Editing a minibinder against an Arabidopsis STAS domain

The target is the STAS domain of sulfate transporter 3.2 from Arabidopsis thaliana.

Target sequence: HYPQAITRSSLLILHIDGPIYFANSTYLRDRIGRWIDEEEDKLRTSGDISLQYIVLDMSAVGNIDTSGISMLEELNKILGRRELKLVIANPGAEVMKKLSKSTFIESIGKERIYLTVAEAVAAC

Starting binder, our first reference: QKIDLSDYEPFGPRTVDGIKLFYAVDNETKDAYLAAMDEKGNSYLASPDDDDWNIEKLLEKLQ

Modelled complex:
Amino acid sequence: HYPQAITRSSLLILHIDGPIYFANSTYLRDRIGRWIDEEEDKLRTSGDISLQYIVLDMSAVGNIDTSGISMLEELNKILGRRELKLVIANPGAEVMKKLSKSTFIESIGKERIYLTVAEAVAAC
Amino acid sequence: QKIDLSDYEPFGPRTVDGIKLFYAVDNETKDAYLAAMDEKGNSYLASPDDDDWNIEKLLEKLQ
């Protein structure tokens, strides 16, 4: 009996639960970084292909402030240096209202923002 | 109703039953909208402050 072929994923989906405010933005950035590092370690150990895309599922993010937006912009730059692409999925009404009034969409690129996680995955 | 998209920056498209859904940002005000457009060009925009920022409600407006 021979094991079946290994299917590899270049994509990590992270579900963000709750608002992104000044009080939690540093914690969230560090937690996201740790999740990415842990997934890359698993892929390296198993010999799988490295990550290419980090999808933030924002469907459960009820609101965001300027610190949260700045954190996401910083995260995009940090990930870009690691050759990872940040993708935003399903930002809600209040979040999108704030993102559109900031520099965020210009900073990350409108091609990185999707209505649903499924559409984001299909584009990756 | 037909919306002149030249005033908006559209992105994030998804199609459901021939209806295109997308975010639209007004180029001048930077106000954000959730938009739907059918194959005939009929369209609807929902503001984030209204209770119709909802994919199902937009589909109902066009169906």
């Amino acid at each position: 009996h021979y094991p079946q072929a290994i299917t590899r994923s270049s994509l990590l989906i992270l579900h963000i639960d709750g608002p992104i405010y000044f009080a939690n933005s540093t914690y969230l950035r560090d937690r996201i970084g740790r999740w990415i590092d842990e997934e890359e370690d698993k892929l390296r150990t198993s010999g799988d292909i490295s990550l290419q895309y980090i999808v933030l599922d924002m469907s459960a993010v009820g609101n965001i402030d300027t610190s949260g937006i700045s954190m996401l912009e910083e995260l995009n730059k940090i990930l870009g240096r690691r050759e990872l692409k940040l993708v935003i999925a399903n930002p809600g009404a209040e979040v999108m209202k704030k993102l559109s009034k900031s520099t965020f969409i210009e900073s990350i690129g409108k091609e990185r923002i999707y209505l649903t996680v499924a559409e984001a995955v299909a584009a990756c | 109703q037909k919306i002149d998209l030249s005033d908006y920056e559209p992105f994030g498209p998804r199609t459901v039953d021939g209806i295109k859904l997308f975010y639209a940002v007004d180029n001048e005000t930077k106000d954000a909208y959730l938009a739907a457009m059918d194959e005939k060009g009929n369209s609807y925009l929902a503001s984030p402050d209204d209770d119709d920022w909802n994919i199902e409600k937009l589909l109902e407006k066009l169906q």

All structures and outcomes here are computed predictions, not experimental measurements.

In the binder, T29 hydrogen-bonds through its backbone to target K101, D31 forms a salt bridge with that lysine, and A32 rests against target M96. How does T29D+D31Q+A32Q compare with the reference? It is predicted to bind far more weakly. No reliable pose emerges. Losing the charge pair or crowding the alanine's space could be responsible, but the edits cannot be separated.

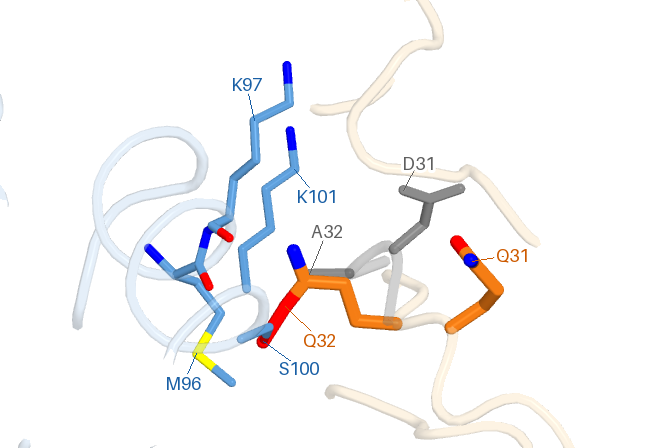
A32Q and D31Q near target M96, K97, S100 and K101, with old side chains gray, new ones orange and target residues blue. Dashes in these pictures mark polar contacts in a single prediction; the text counts only contacts that most of the models share.

Binder E9 pairs with target K110, and binder P48 touches target A93 and K97. Binder Y23 hydrogen-bonds to the target's P91 backbone and lies against P91, M96, I113 and L115. Is it true that E9A+Y23V+P48I binds less well than the reference? Yes, predicted binding is much poorer. The pose is uncertain, though alanine cannot keep the salt bridge and valine has neither tyrosine's reach nor its hydroxyl.

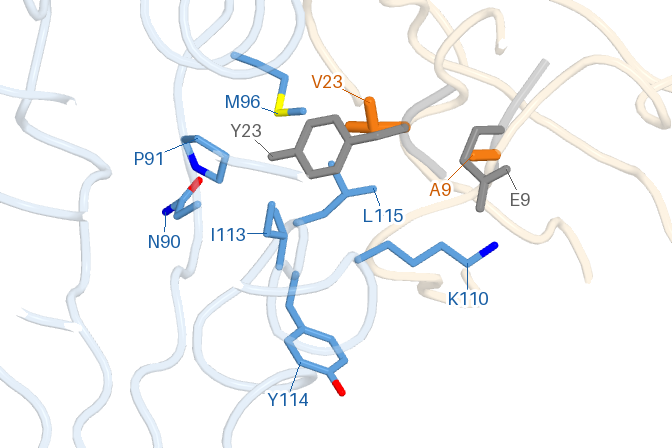
Y23V and E9A near target P91, M96, K110, I113 and L115.

Binder R14 lies against target T116 and E119. Next to T29, binder K30 makes a backbone hydrogen bond to target S100, touches K101 and pairs with E106. Is R14L+T29D+K30W likely to hurt the interaction? No, it is predicted to stay about the same, and the reference stands. L14 meets target L115 and E119, W30 covers S100 and K101, and D29 only grazes K97. Binder D31 loses its salt bridge, but new backbone hydrogen bonds from binder P10 and G12 to target K110 and I113 may compensate.

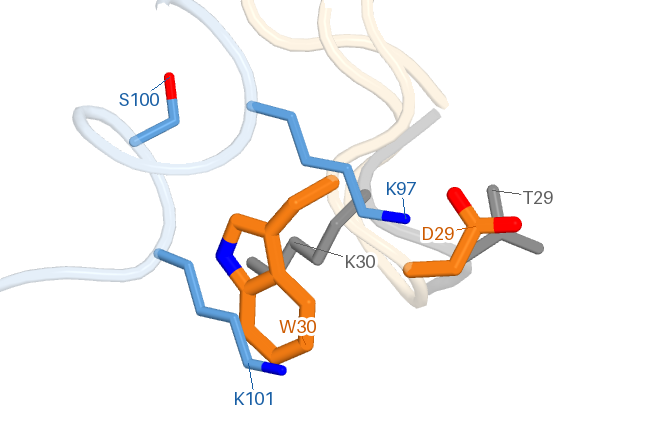
K30W and T29D near target K97, S100 and K101, with the old binder overlaid on the new pose.

Binder G12 sits in a loop skimming target I113, Y114 and L115, while binder D49 pairs with target K97 near the like-charged E94. Does G12N+Y23L+D49Y, which also replaces the tyrosine against target P91, undermine the reference? Yes, severely, by prediction. N12 hydrogen-bonds to the target backbone at K110, E111 and I113, but Y49 finds no lasting partner. L23 loses the P91 hydrogen bond and the contacts with M96 and I113, which may outweigh the gains.

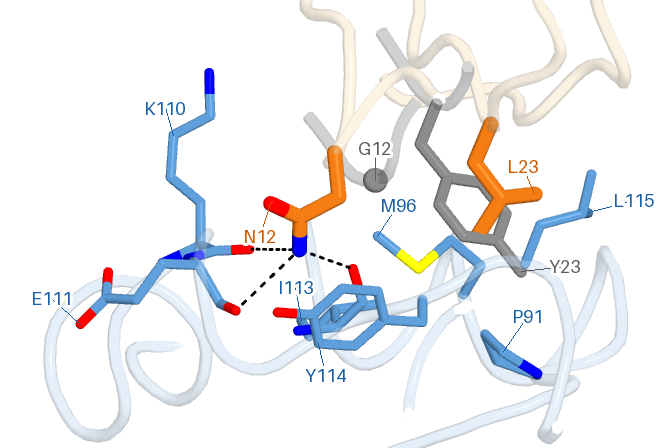
Y23L and G12N near target P91, M96, K110, E111 and I113.

Binder W53 reaches from a loop onto target A93 and M96, whereas binder F22 just brushes target L115. How does F22M+T29E+W53Y fare, with the threonine at target K101 changed too? Its modelled binding is far weaker than the reference's. It has no dependable placement, so poorer coverage by the smaller ring at 53 is only a guess.

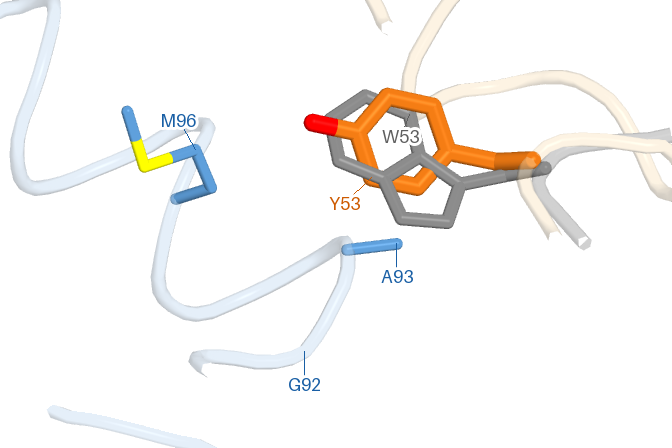
W53Y near target G92, A93 and M96.

G12Y alone replaces the glycine skirting target I113, Y114 and L115. True or false: does binding fall below the reference's? True, it is predicted to fall a long way. Y12 reaches target E111 and Y114, but binder E9 loses its salt bridge to K110. The loop may need glycine's small size or backbone freedom, which would also fit the design containing G12N.

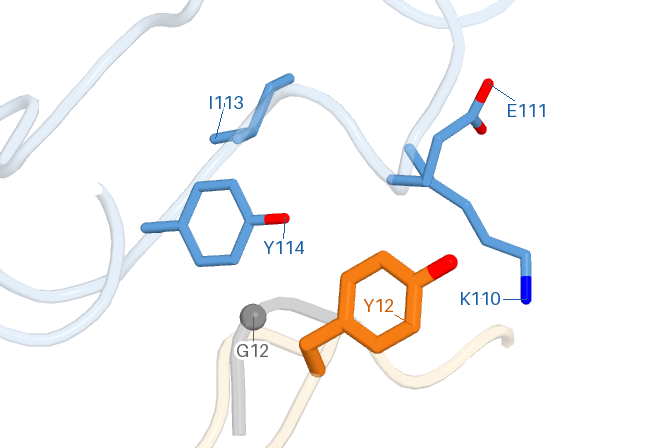
G12Y near target K110, E111, I113 and Y114.

Binder F11 nestles among target M96, I105, K110 and I113, binder V25 touches target S100, and F22 lies at the edge of target L115. Would F11W+F22K+V25N hurt the interaction? Yes, the expected damage is large. With no trustworthy pose, contacts cannot explain it, although making two nonpolar strand positions polar might disturb the binder's sheet.

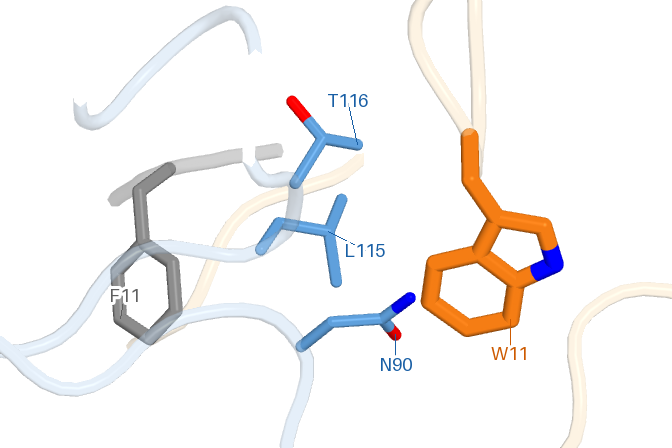
F11W with target N90, L115 and T116, the old binder overlaid on the new pose.

K30T+A32T+W53N changes the binder lysine beside target S100 and K101, plus two residues that touch target M96. Does it undermine what the reference does well? Yes, predicted binding drops sharply. The binder's position is unresolved, but asparagine is unlikely to replace tryptophan's broad nonpolar face, and threonine may crowd position 32.

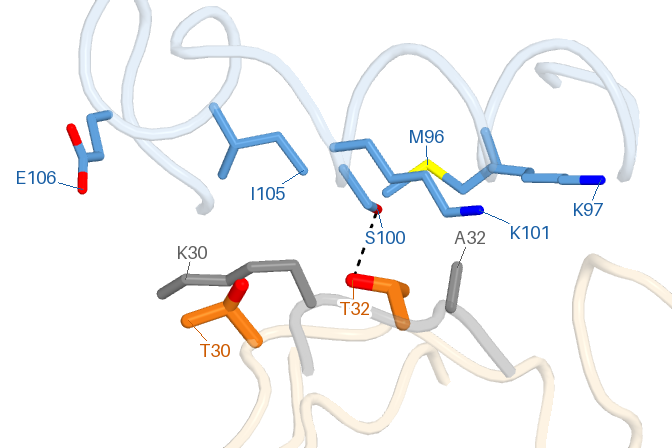
A32T and K30T near target M96, S100, K101 and E106.

E9D+F11Y+D31Q alters the binder acids paired with target K110 and K101, and the ring against target M96. How does it compare with the reference? It is computed to bind far more weakly. D9 keeps its salt bridge, Q31 loses its own, and Y11 leaves target M96 while gaining G109. A hydroxyl may suit this largely nonpolar site poorly, though that edit is not isolated.

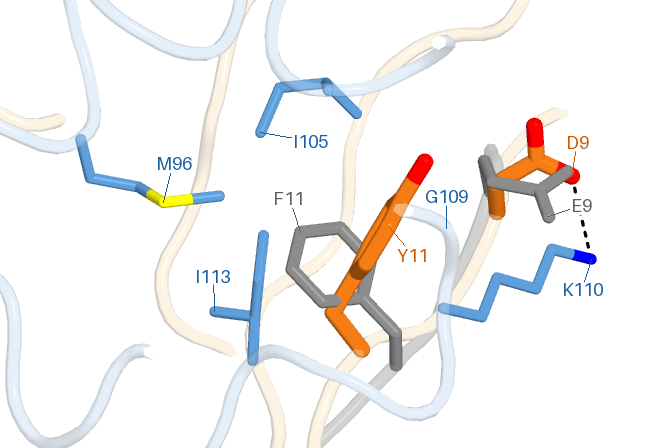
F11Y and E9D near target M96, I105, G109, K110 and I113.

The binder's loop residue P13 makes only glancing contact with target E119. Is it true that P13N binds less well than the reference? Yes, though only slightly in the prediction. N13 is just as peripheral, while binder F11 loses target I105 and binder L34 gains target L115. Proline's rigidity may help position the neighboring strands.

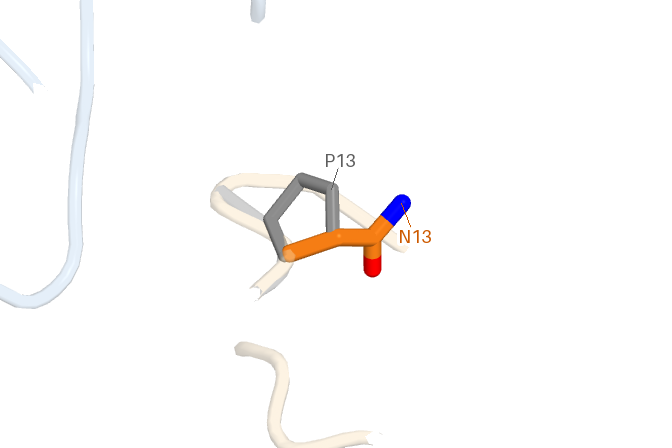
P13N, with no target residue close enough to draw.

R14Q replaces the arginine on the binder's second strand, against target T116 and E119. Is it likely to hurt the interaction? No, it is predicted to help, and this design becomes the reference. Q14 stays against E119 and adds a hydrogen bond to T116. A shorter, neutral amide seems to fit here better than a positive charge, despite the nearby glutamate.

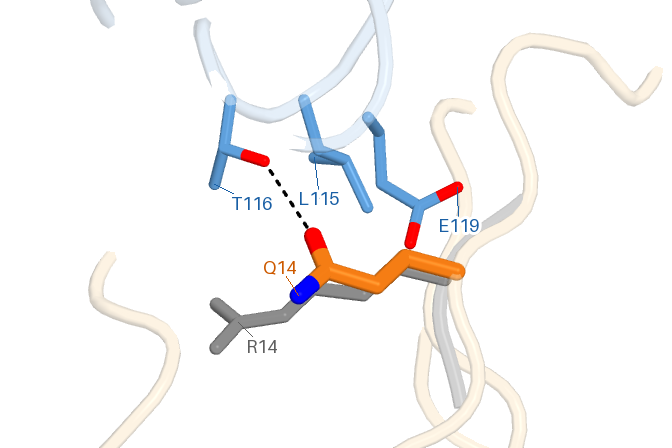
R14Q near target L115, T116 and E119.

E9D+Y23W+K30D changes the binder's acid at target K110, its tyrosine at P91 and its lysine at S100 and K101. Does it undermine the new reference? Yes, modelled binding is far poorer. No convincing pose is found. Tryptophan lacks the hydroxyl and may be too wide for the tyrosine's site, but the other edits could contribute.

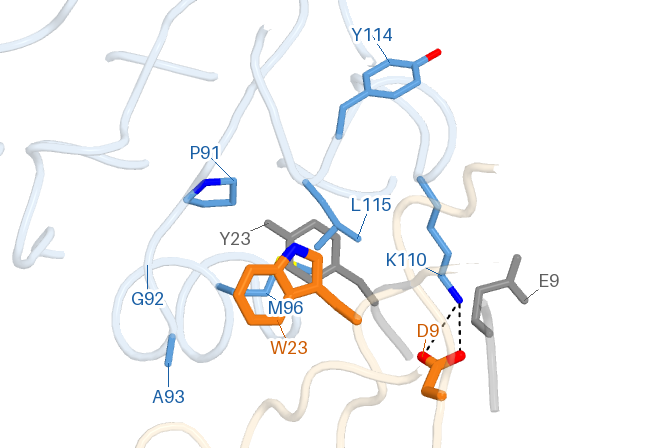
Y23W and E9D near target P91, M96, K110 and L115.

Binder K30 bonds to target S100 through its backbone and leans on K101. How does K30T alone compare with the reference? It is predicted to bind more weakly. T30 keeps the backbone bond and trades packing against K101 for a hydrogen bond. A larger side chain may serve better, consistent with the tolerated design containing K30W.

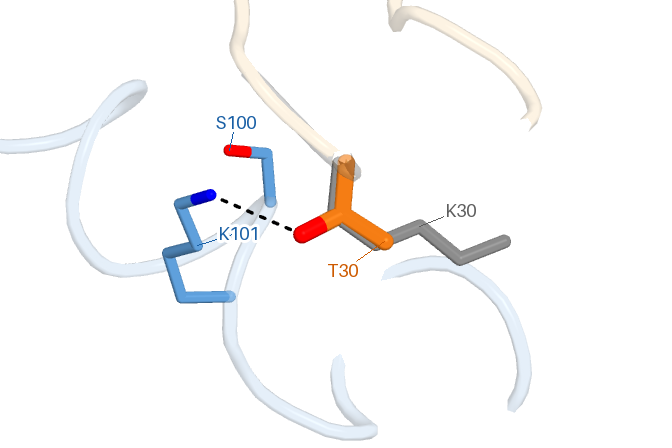
K30T near target S100 and K101.

In the reference, binder W53 spans target G92, A93 and M96. Is it true that W53F weakens binding? Yes, the prediction is plainly worse. F53 holds A93 and M96 but misses G92, and binder K30 slips off target K101. Tryptophan's larger ring system probably covers the start of this target helix better.

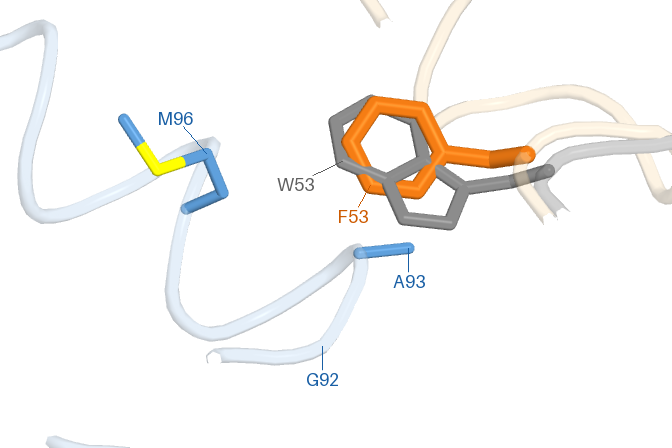
W53F near target G92, A93 and M96.

Binder V25, on the third strand, rests against target S100. Would V25E hurt the interaction? Yes, it is expected to hurt greatly. E25 forms a salt bridge with target K110, but binder Q14 and Y23 lose their hydrogen bonds, and F11 loses target I105. The new charge pair seems to come at the cost of the surrounding fit.

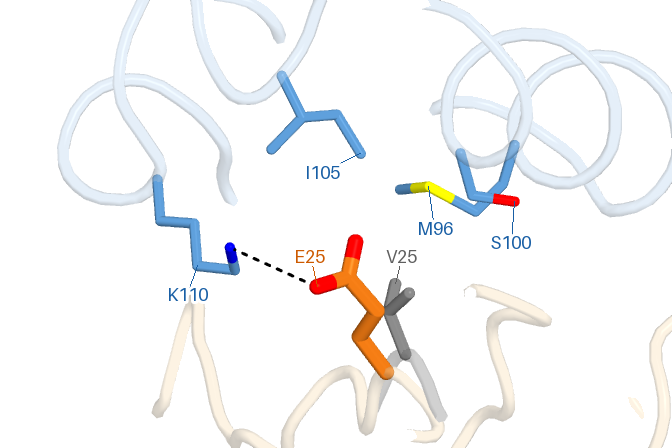
V25E near target M96, S100, I105 and K110.

Binder F22, on the same strand, hardly reaches target L115. Does F22V undermine the reference? Yes, by a wide predicted margin. V22 still grazes L115, but binder Q14 loses its bond to target T116 and W53 loses target G92. The direct contact explains little, so the ring may instead support the binder's own structure.

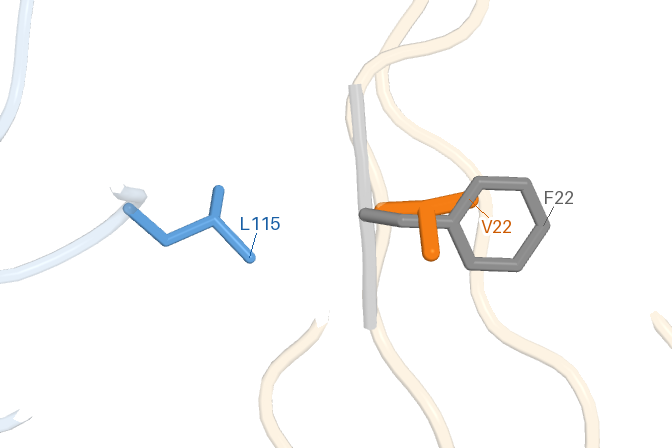
F22V near target L115.

F11W, now alone, enlarges the binder ring seated among target M96, I105, K110 and I113. How does it bind compared with the reference? More weakly, according to the prediction. W11 gains target S100 but gives up I113, suggesting that the bigger ring sits less well in a site that phenylalanine already fills.

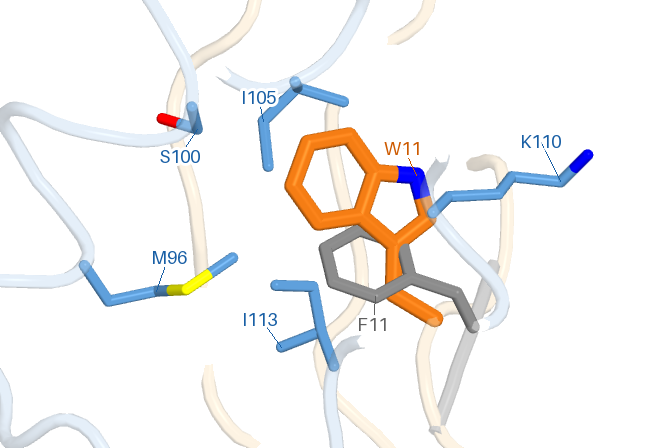
F11W near target M96, S100, I105, K110 and I113.

Binder loop residues Q1, E28 and D51 have no consistent contact with the target. Is it true that Q1G+E28K+D51P binds less well than the reference? No, it is predicted to bind slightly better, and it becomes the reference. The new residues also stay off the target, while the binder loses Q14's bond to T116 and D49's salt bridge to K97. The contacts do not explain the gain.

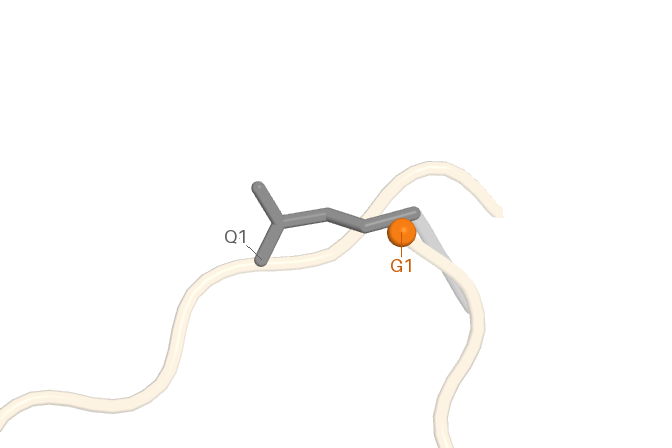
Q1G, with no target residue close enough to draw.

Binder D7 and K40 lie in loops and L59 in the helix, none in lasting touch with the target. Is D7K+K40D+L59V likely to hurt the interaction? No, it is predicted to help, and the edits are kept. None of the new residues engages the target, but binder Q14 regains its hydrogen bond to target T116. An indirect effect on shape or charge distribution is plausible, with no single edit identifiable as the cause.

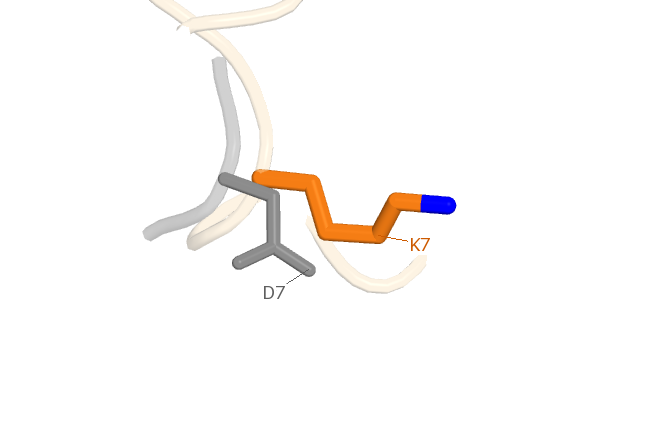
D7K, with no target residue close enough to draw.

The best design overall carries Q1G+D7K+R14Q+E28K+K40D+D51P+L59V. It is predicted to bind far better than the start, with a confidently modelled interface.

Final sequence: GKIDLSKYEPFGPQTVDGIKLFYAVDNKTKDAYLAAMDEDGNSYLASPDDPDWNIEKLVEKLQ

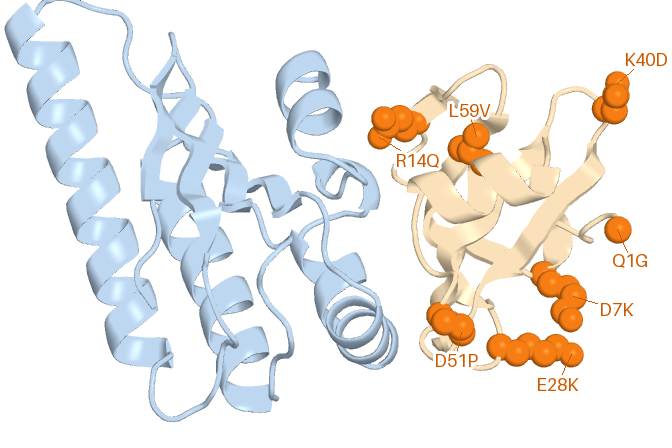
The whole final complex, with the target pale blue, the binder pale orange and side chains that differ from the start as orange spheres.

The predictions favor a binder that surrounds target M96 with well-fitted aromatic rings: phenylalanine at 11 against I105 and I113, tyrosine at 23 bonding to the P91 backbone, and tryptophan at 53 across G92 and A93. They also favor glutamine at 14, within hydrogen-bonding reach of target T116. Around this core, the best design keeps small nonpolar residues at 25 and 32, proline at 48, a long side chain at 30, and acids at 9 and 31 facing target K110 and K101. The backbone at 29 and 30 bonds to target K101 and S100. Several of these supporting positions change only in combination, so their individual needs are less certain.

The predictions argue against swapping one core aromatic for another, putting an acid at 25, or replacing binder G12 or F22 merely because they make little contact. A new hydrogen bond or salt bridge is no assurance of better predicted binding if existing packing suffers, while edits away from the interface can help when the core stays in place.